# Reading the interface of a minibinder against an IS200-like transposase domain

The target is a transposase IS200-like domain-containing protein from Planctomycetota, and the sequence shown may be just one domain of it.

Target sequence: MPSLHRKQVKRYDIPGDVRFLTFSCFQRLPLLSRDRTRIFLVEAIERCRSLRPFELWGYVIMPEHVHLIILPGKSMLVAEILKTIKVSTSKRAITWLHQNAPDFLHCLEDLQPNGSGTYRFWQRGGGYDRNLRSTRDVHEKLSYIHENPVRRGLVLKAEDWKWSSALAWQTGIDEPLRIDRENVPRLDE

The starting minibinder, 88 residues long: MTNEELIVELKKLEKQLKKTMKEYYATDSKEEKERLKRKAWRKMPKVVKLLQIAQRNYRAGDHSEELNIILESAMRVVKKIIVEALPD

The target's site has two parts. One, mostly loop, runs from Phe26 to Arg36 and includes Leu29, Pro30 and Arg34. The other runs from Trp96 through the helical residues Asp103, Phe104, His106 and Cys107 to a strand bearing Glu109 and Leu111. The binder meets them with its second and third helices and its tail.

All structures here are computed, and every verdict on binding is a prediction from a modelled interface, not a measurement. Each trial makes changes to the parent, the best binder so far, and is judged against it.

## Trial 1

Problem: Does Met44Trp/Asp88Val strengthen the binder's hold on the target?

Solution: No, predicted binding gets much weaker. In the parent, Met44 on helix 2 rests against target Cys107, while Asp88 in the tail forms a salt bridge with target Arg34 and a backbone hydrogen bond to target Arg36. Tryptophan may be too bulky, and valine cannot pair with a charge. The variant has no reliable pose, so either change could be responsible.

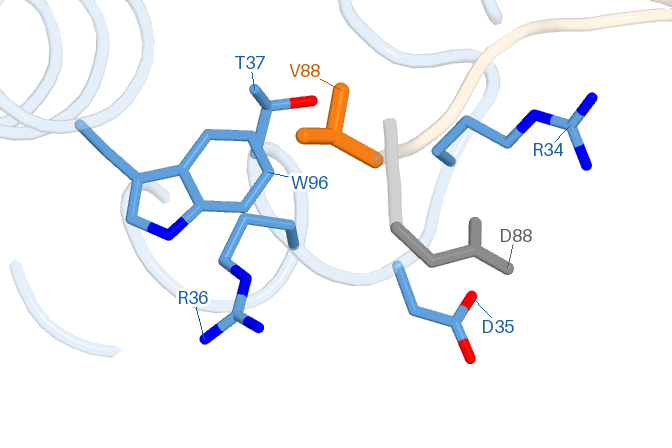
Asp88Val laid onto the parent's pose near target Arg34 and Arg36, with the old side chain gray, the new one orange and target residues blue. Each close-up shows one of several predicted models, with close polar atoms joined by dashes; only those that persist from model to model count as bonds in the text.

## Trial 2

Problem: Should Lys79Asp/Ile82Val/Val83Ser be considered a gain-of-binding variant?

Solution: No, it is predicted to lose a great deal of binding. All three parent residues lie on helix 3 and gather around target Pro30, with Ile82 also reaching target Leu29 and Phe104. Shorter or more polar side chains probably leave this nonpolar patch poorly covered, though the variant cannot be placed with confidence.

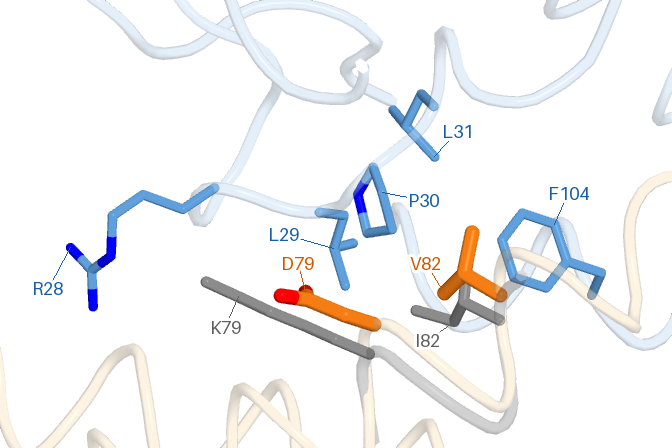
Ile82Val and Lys79Asp beside target Leu29, Pro30 and Phe104.

## Trial 3

Problem: Is Ile82Pro/Leu86Ala worth making?

Solution: Probably not; binding is predicted to fall sharply. The parent's Ile82 and Leu86 both touch target Phe104, and Leu86, in the tail, also meets target Leu31 and Arg34. Proline may distort helix 3, while alanine offers less nonpolar surface. No dependable pose emerges to help separate these effects.

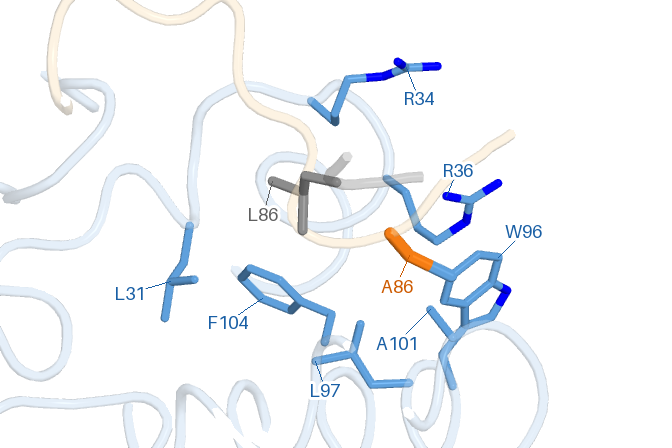
Leu86Ala among target Leu31, Arg34 and Phe104.

## Trial 4

Problem: Is Val48Tyr/Glu84Gln/Asp88Glu expected to increase affinity for the target?

Solution: No; a large decrease is expected, and the binder's placement becomes uncertain. In the parent, Val48 on helix 2 sits against target Cys107, where a tyrosine ring might not fit. Binder Glu84 only grazes target Arg34, whereas Asp88 makes a salt bridge to it. Glutamate at 88 keeps the charge, but its extra length could alter that pairing.

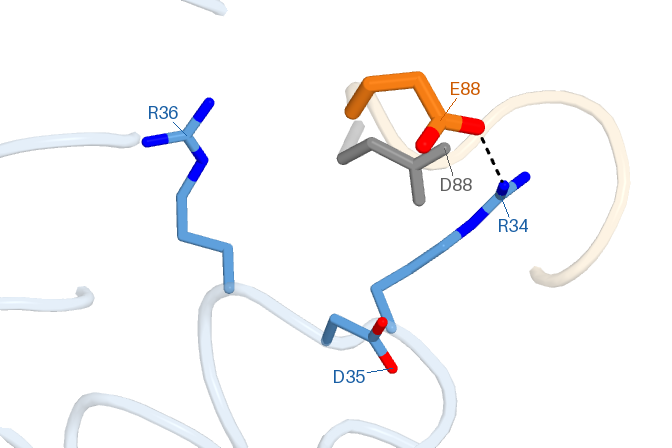
Asp88Glu near target Arg34, Asp35 and Arg36.

## Trial 5

Problem: True or false: Val48Asn/Leu86Ile would cost the binder some of its binding.

Solution: False; it gains predicted binding and becomes the parent. Ile86 keeps leucine's contacts with target Leu31, Arg34 and Phe104, while Asn48 only brushes target Cys107, which valine rested against. Elsewhere, binder Trp41 reaches target His106, binder Ile82 reaches target Cys107, and binder Lys79 hydrogen-bonds to the backbone of target Arg28. These additions may outweigh the lost salt bridge between binder Lys49 and target Glu109, but neither change can be credited alone.

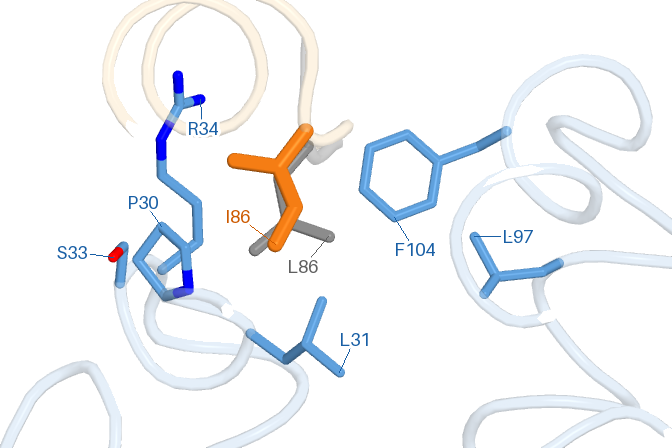
Leu86Ile beside target Leu31, Arg34 and Phe104.

## Trial 6

Problem: Does Ala85Gly/Pro87Val tighten the binder's grip?

Solution: No, the modelled grip is far weaker, with no trustworthy pose. The parent's Ala85, ending helix 3, hardly meets target Phe104, but its Pro87 nestles among target Trp96, Leu97, Ala101 and Phe104. Adding glycine and removing proline both free the backbone, which may unsettle the tail on this hydrophobic patch.

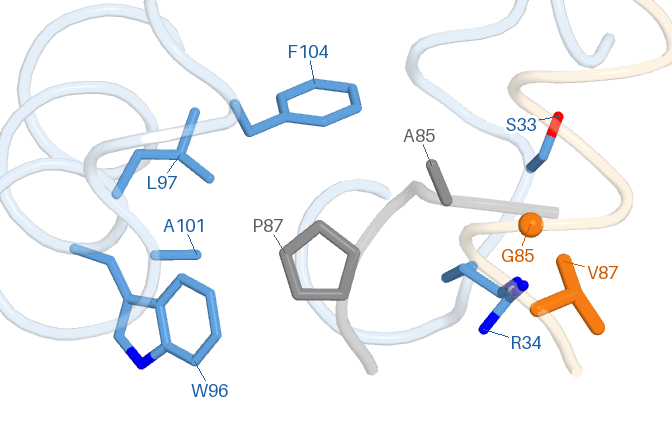
Pro87Val and Ala85Gly laid onto the parent's pose near target Trp96, Leu97, Ala101 and Phe104.

## Trial 7

Problem: Should Asn48Val/Ile70Val count as a gain-of-binding variant?

Solution: Yes, a large gain is predicted, and both changes carry forward. The restored Val48 again lies against target Cys107, plausibly a better match for a nonpolar side chain than for an amide. Binder Trp41, Arg42 and Met44 gain contacts with target Ala101, Asp103 and Phe104, respectively, although Trp41 leaves target His106 and Cys107, and binder Lys79 loses its hydrogen bond. Position 70 on helix 3 makes no lasting target contact before or after, so any contribution from it is probably indirect.

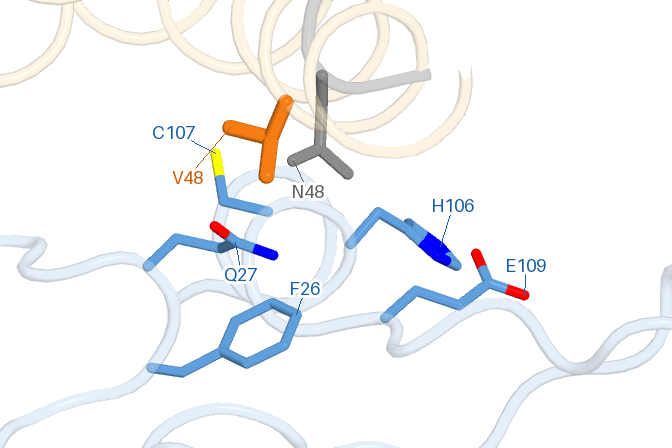
Asn48Val facing target Gln27, His106 and Cys107.

## Trial 8

Problem: Suppose we consider Lys79Glu/Val83Ala. Is it worth it?

Solution: Probably not; binding is predicted to fall. Glu79 still touches target Pro30 and adds target Ser33. Ala83 touches target Arg34 but lacks valine's backbone hydrogen bond to it and its contact with Pro30. The binder shifts, and helix 2 trades contacts, gaining some with target Leu29 while losing others with target Phe104 and His106. Thinner packing around Pro30 may permit that slip.

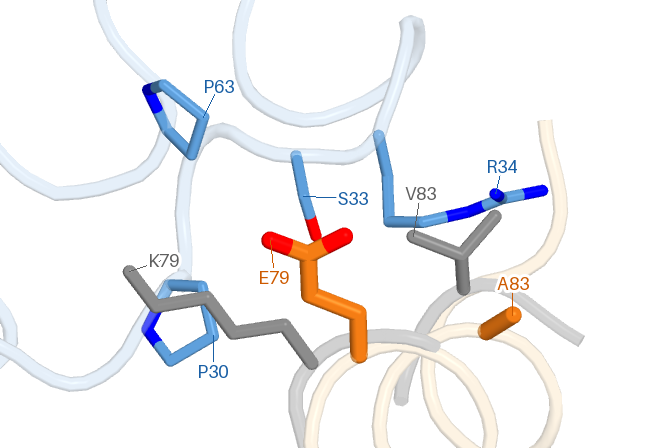
Lys79Glu and Val83Ala near target Pro30, Ser33 and Arg34, with the parent laid onto the new pose.

## Trial 9

Problem: Is Lys49Met/Gln52Asp expected to raise affinity?

Solution: No; a steep drop is expected. Both parent residues, on helix 2, lean on target Leu111, and Gln52 hydrogen-bonds to the backbone of target Glu109 and Leu111. Aspartate is shorter, lacks glutamine's hydrogen-bond donor and brings negative charge near Glu109. That could explain the drop, but the variant has no convincing pose and Met49 may share the blame.

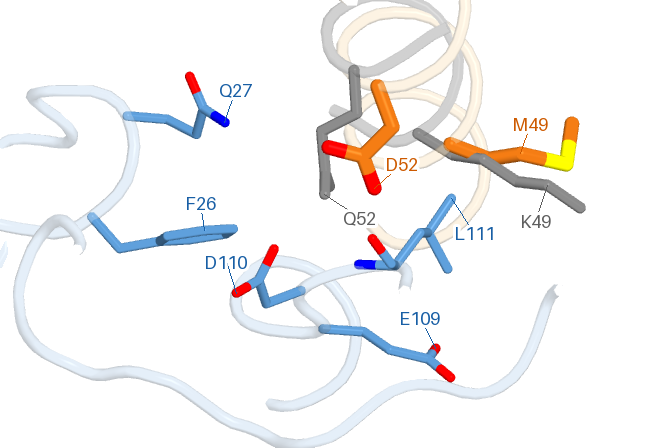
Gln52Asp and Lys49Met laid onto the parent's pose beside target Glu109, Asp110 and Leu111.

## Trial 10

Problem: True or false: Arg38Asn/Met44Phe/Arg56Tyr would cost the binder some binding.

Solution: True, much of the predicted binding is lost. Along helix 2, Asn38 gives up a faint contact with target Asn100, and Tyr56 loses arginine's hydrogen bond to the backbone of target Leu111. Phe44 meets target Phe104 and Cys107 as methionine does, but the binder sits in a different pose. The rigid ring, the missing hydrogen bond or both may drive that move.

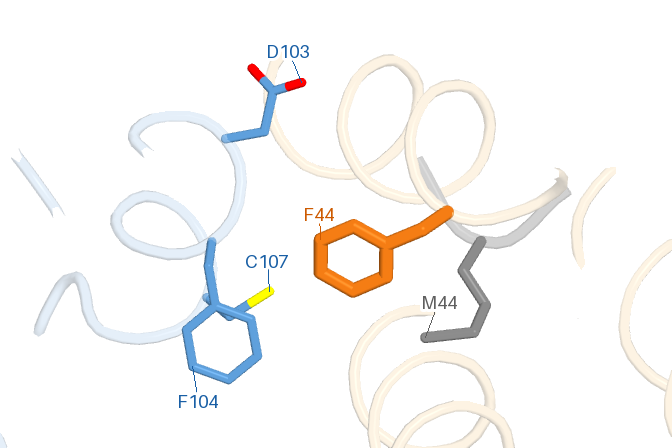
Met44Phe near target Asp103, Phe104 and Cys107, with the parent laid onto the new pose.

## Trial 11

Problem: Does Pro87Arg/Asp88Asn strengthen how the binder holds on?

Solution: No, computed binding gets much weaker. In this parent the two tail residues only skim target Trp96, Arg34 and Arg36, and their replacements skim just Arg34. Binder Glu84 also loses a backbone hydrogen bond to target Arg34, and binder Ile86 leaves target Phe104. A more positive tail probably suits the target's neighbouring arginines poorly.

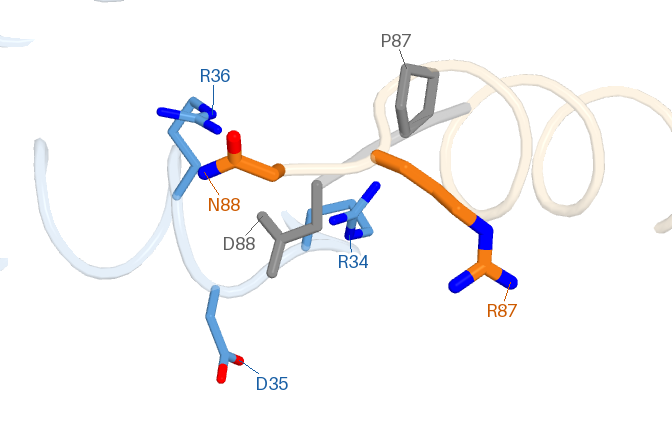
Pro87Arg and Asp88Asn beside target Arg34, Asp35 and Arg36.

## Trial 12

Problem: Should Trp41Phe/Pro45Ala be considered a gain-of-binding variant?

Solution: No, the predicted effect is neutral, and the parent stays. On helix 2, Phe41 keeps tryptophan's contacts with target Asp103 and Phe104, though not Ala101. Ala45 covers target His106 and Cys107 as proline does. The smaller side chains appear to preserve the packing that matters here.

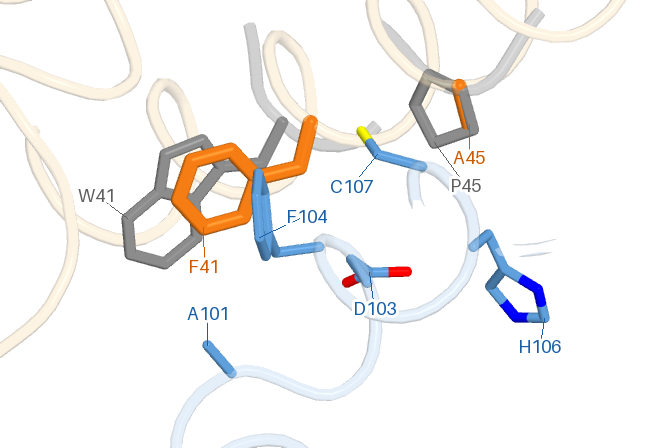
Trp41Phe and Pro45Ala opposite target Asp103, Phe104, His106 and Cys107.

## Trial 13

Problem: Would Lys79Phe/Ile82Met be worthwhile?

Solution: Probably not; predicted binding falls a long way, and no pose is well supported. The parent's Lys79 lies against target Pro30, and its Ile82 fits among target Leu29, Pro30 and Phe104. Both replacements are hydrophobic, which suggests that this patch needs a particular shape as well as nonpolar surface.

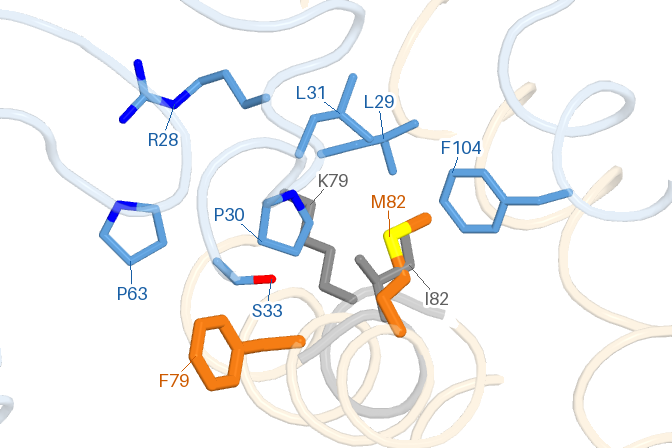
Ile82Met and Lys79Phe around target Leu29, Pro30 and Phe104.

## Trial 14

Problem: Is Pro45Arg/Lys49Ile expected to increase affinity?

Solution: No; it is expected to stay about the same, so neither change is kept. Arg45 retains contact with target His106 and Cys107 and adds a salt bridge to target Glu109, while Ile49 takes over lysine's contact with target Leu111. However, binder Arg42 and Val48 lose their packing against target Asp103 and Cys107, respectively, which may cancel any benefit.

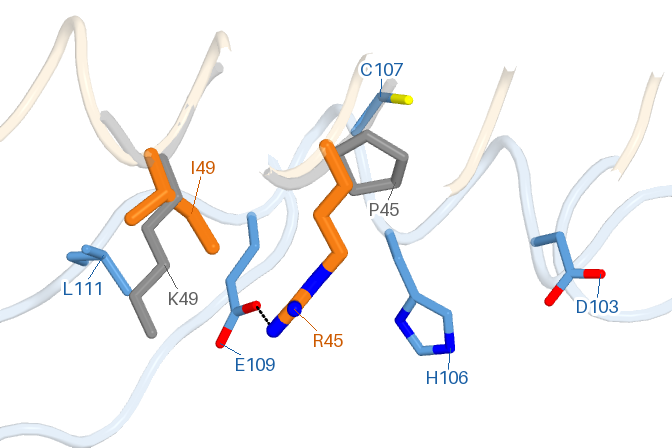
Pro45Arg and Lys49Ile near target His106, Cys107, Glu109 and Leu111.

## Trial 15

Problem: True or false: Thr20Ile/Pro45Ala/Ile86Gly would cost the binder some of its hold.

Solution: False; predicted binding improves, and all three changes enter the parent. Gly86 trades isoleucine's packing against target Arg34 and Phe104 for a backbone hydrogen bond to Arg34. Binder Pro87 gains such a bond too, while binder Glu84 loses its own and binder Val48 parts from target Cys107. Glycine may let the tail settle differently, but it is not tested alone. Ala45 keeps proline's contacts and generally suits a helix better, and position 20 on helix 1 has no persistent target contact either way.

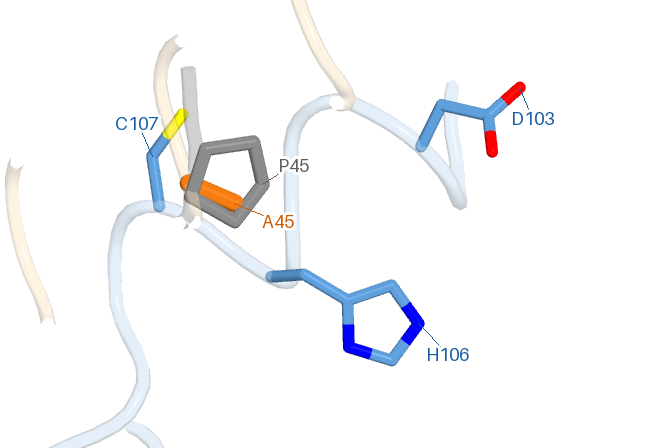
Pro45Ala beside target Asp103, His106 and Cys107.

## Trial 16

Problem: Does Gln52Val/Gly86Asp strengthen binding?

Solution: No, modelled binding gets weaker. Val52 cannot make glutamine's hydrogen bonds to the target strand and merely grazes target Gln27. Binder Asp86 and Asp88 gain salt bridges with target Arg34 and Arg36, respectively, but the tail loses backbone hydrogen bonds to both. The new charge pairs apparently fail to repay these losses.

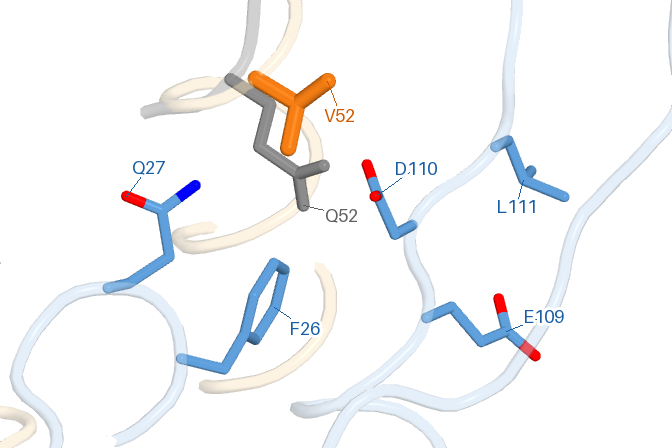
Gln52Val near target Gln27, Glu109 and Leu111.

## Trial 17

Problem: Should Arg42Asn/Met44Leu be classed as a gain-of-binding variant?

Solution: No, predicted binding is about level, and the parent stands. Asn42 loses arginine's salt bridge with target Asp103, and Leu44 keeps target Cys107 but lets go of target Phe104. Binder Val48 picks up target Leu29, which may compensate, or the lost contacts may simply contribute little.

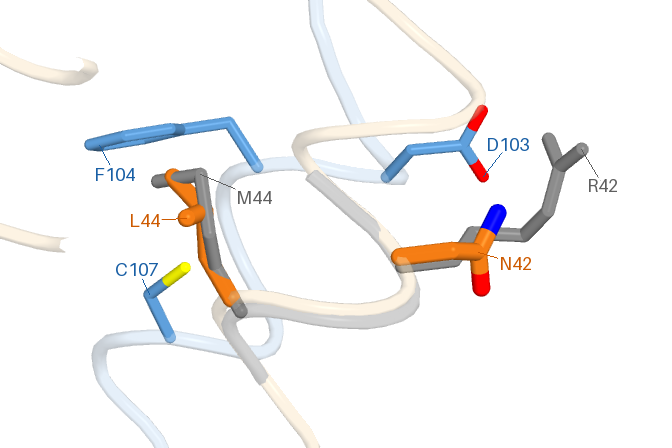
Met44Leu and Arg42Asn facing target Asp103, Phe104 and Cys107.

## Trial 18

Problem: What about Trp41Phe/Ala85Ile? Is it worth it?

Solution: Not for binding; no real difference is expected, and the parent is kept. Phe41 again holds target Asp103 and Phe104 without reaching Ala101. Ile85, like alanine, scarcely meets target Arg34, so its extra bulk seems to go unused. A backbone hydrogen bond to that arginine passes from binder Pro87 to Glu84, perhaps an even exchange.

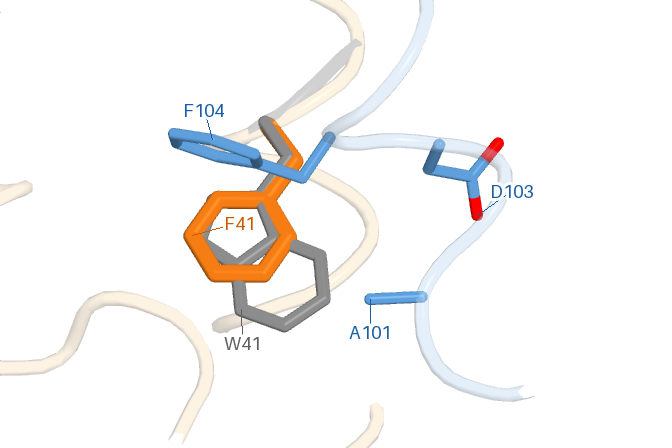
Trp41Phe beside target Ala101, Asp103 and Phe104.

## What the target asks of a binder

The best design is the one from trial 15. It differs from the start by Thr20Ile/Pro45Ala/Ile70Val/Leu86Gly and is predicted to bind far better, through a confidently modelled interface.

Its sequence: MTNEELIVELKKLEKQLKKIMKEYYATDSKEEKERLKRKAWRKMAKVVKLLQIAQRNYRAGDHSEELNIVLESAMRVVKKIIVEAGPD

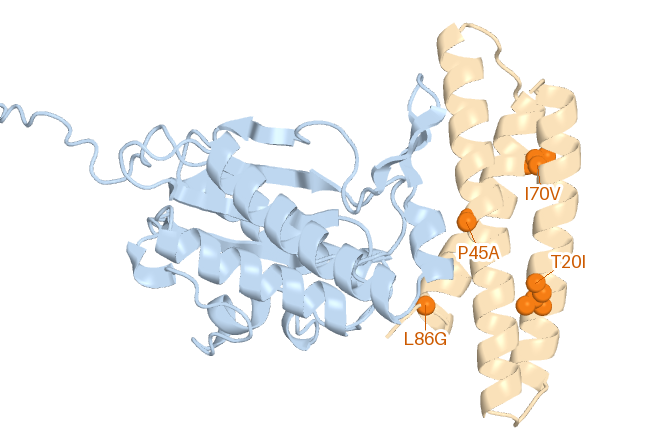
The whole final complex, with the target pale blue, the binder pale orange and the side chains that differ from the start as orange spheres.

Because every trial combines changes, preferences at single positions remain inferences. On binder helix 2, the predictions favor an aromatic residue at 41 against target Asp103 and Phe104, methionine or leucine at 44 against target Cys107, and valine at 48. They also favor glutamine at 52, whose amide bonds to the backbone of target Glu109 and Leu111. Binder positions 42, 45 and 49 appear more tolerant.

On helix 3, the predictions favor keeping Lys79, Ile82 and Val83 fitted around target Pro30. In the tail, they favor Gly86 with its backbone bond to target Arg34, Pro87 against the hydrophobic patch around target Trp96, and Asp88 beside target Arg34 and Arg36.

The changes to avoid are those found in the weaker predicted binders: large rings at 44 or 48, loss of the amide at 52, reshaping of the helix 3 cluster, and replacement of Pro87 or Asp88. An added salt bridge does not guarantee a predicted gain, especially when packing or hydrogen bonds are lost along the way.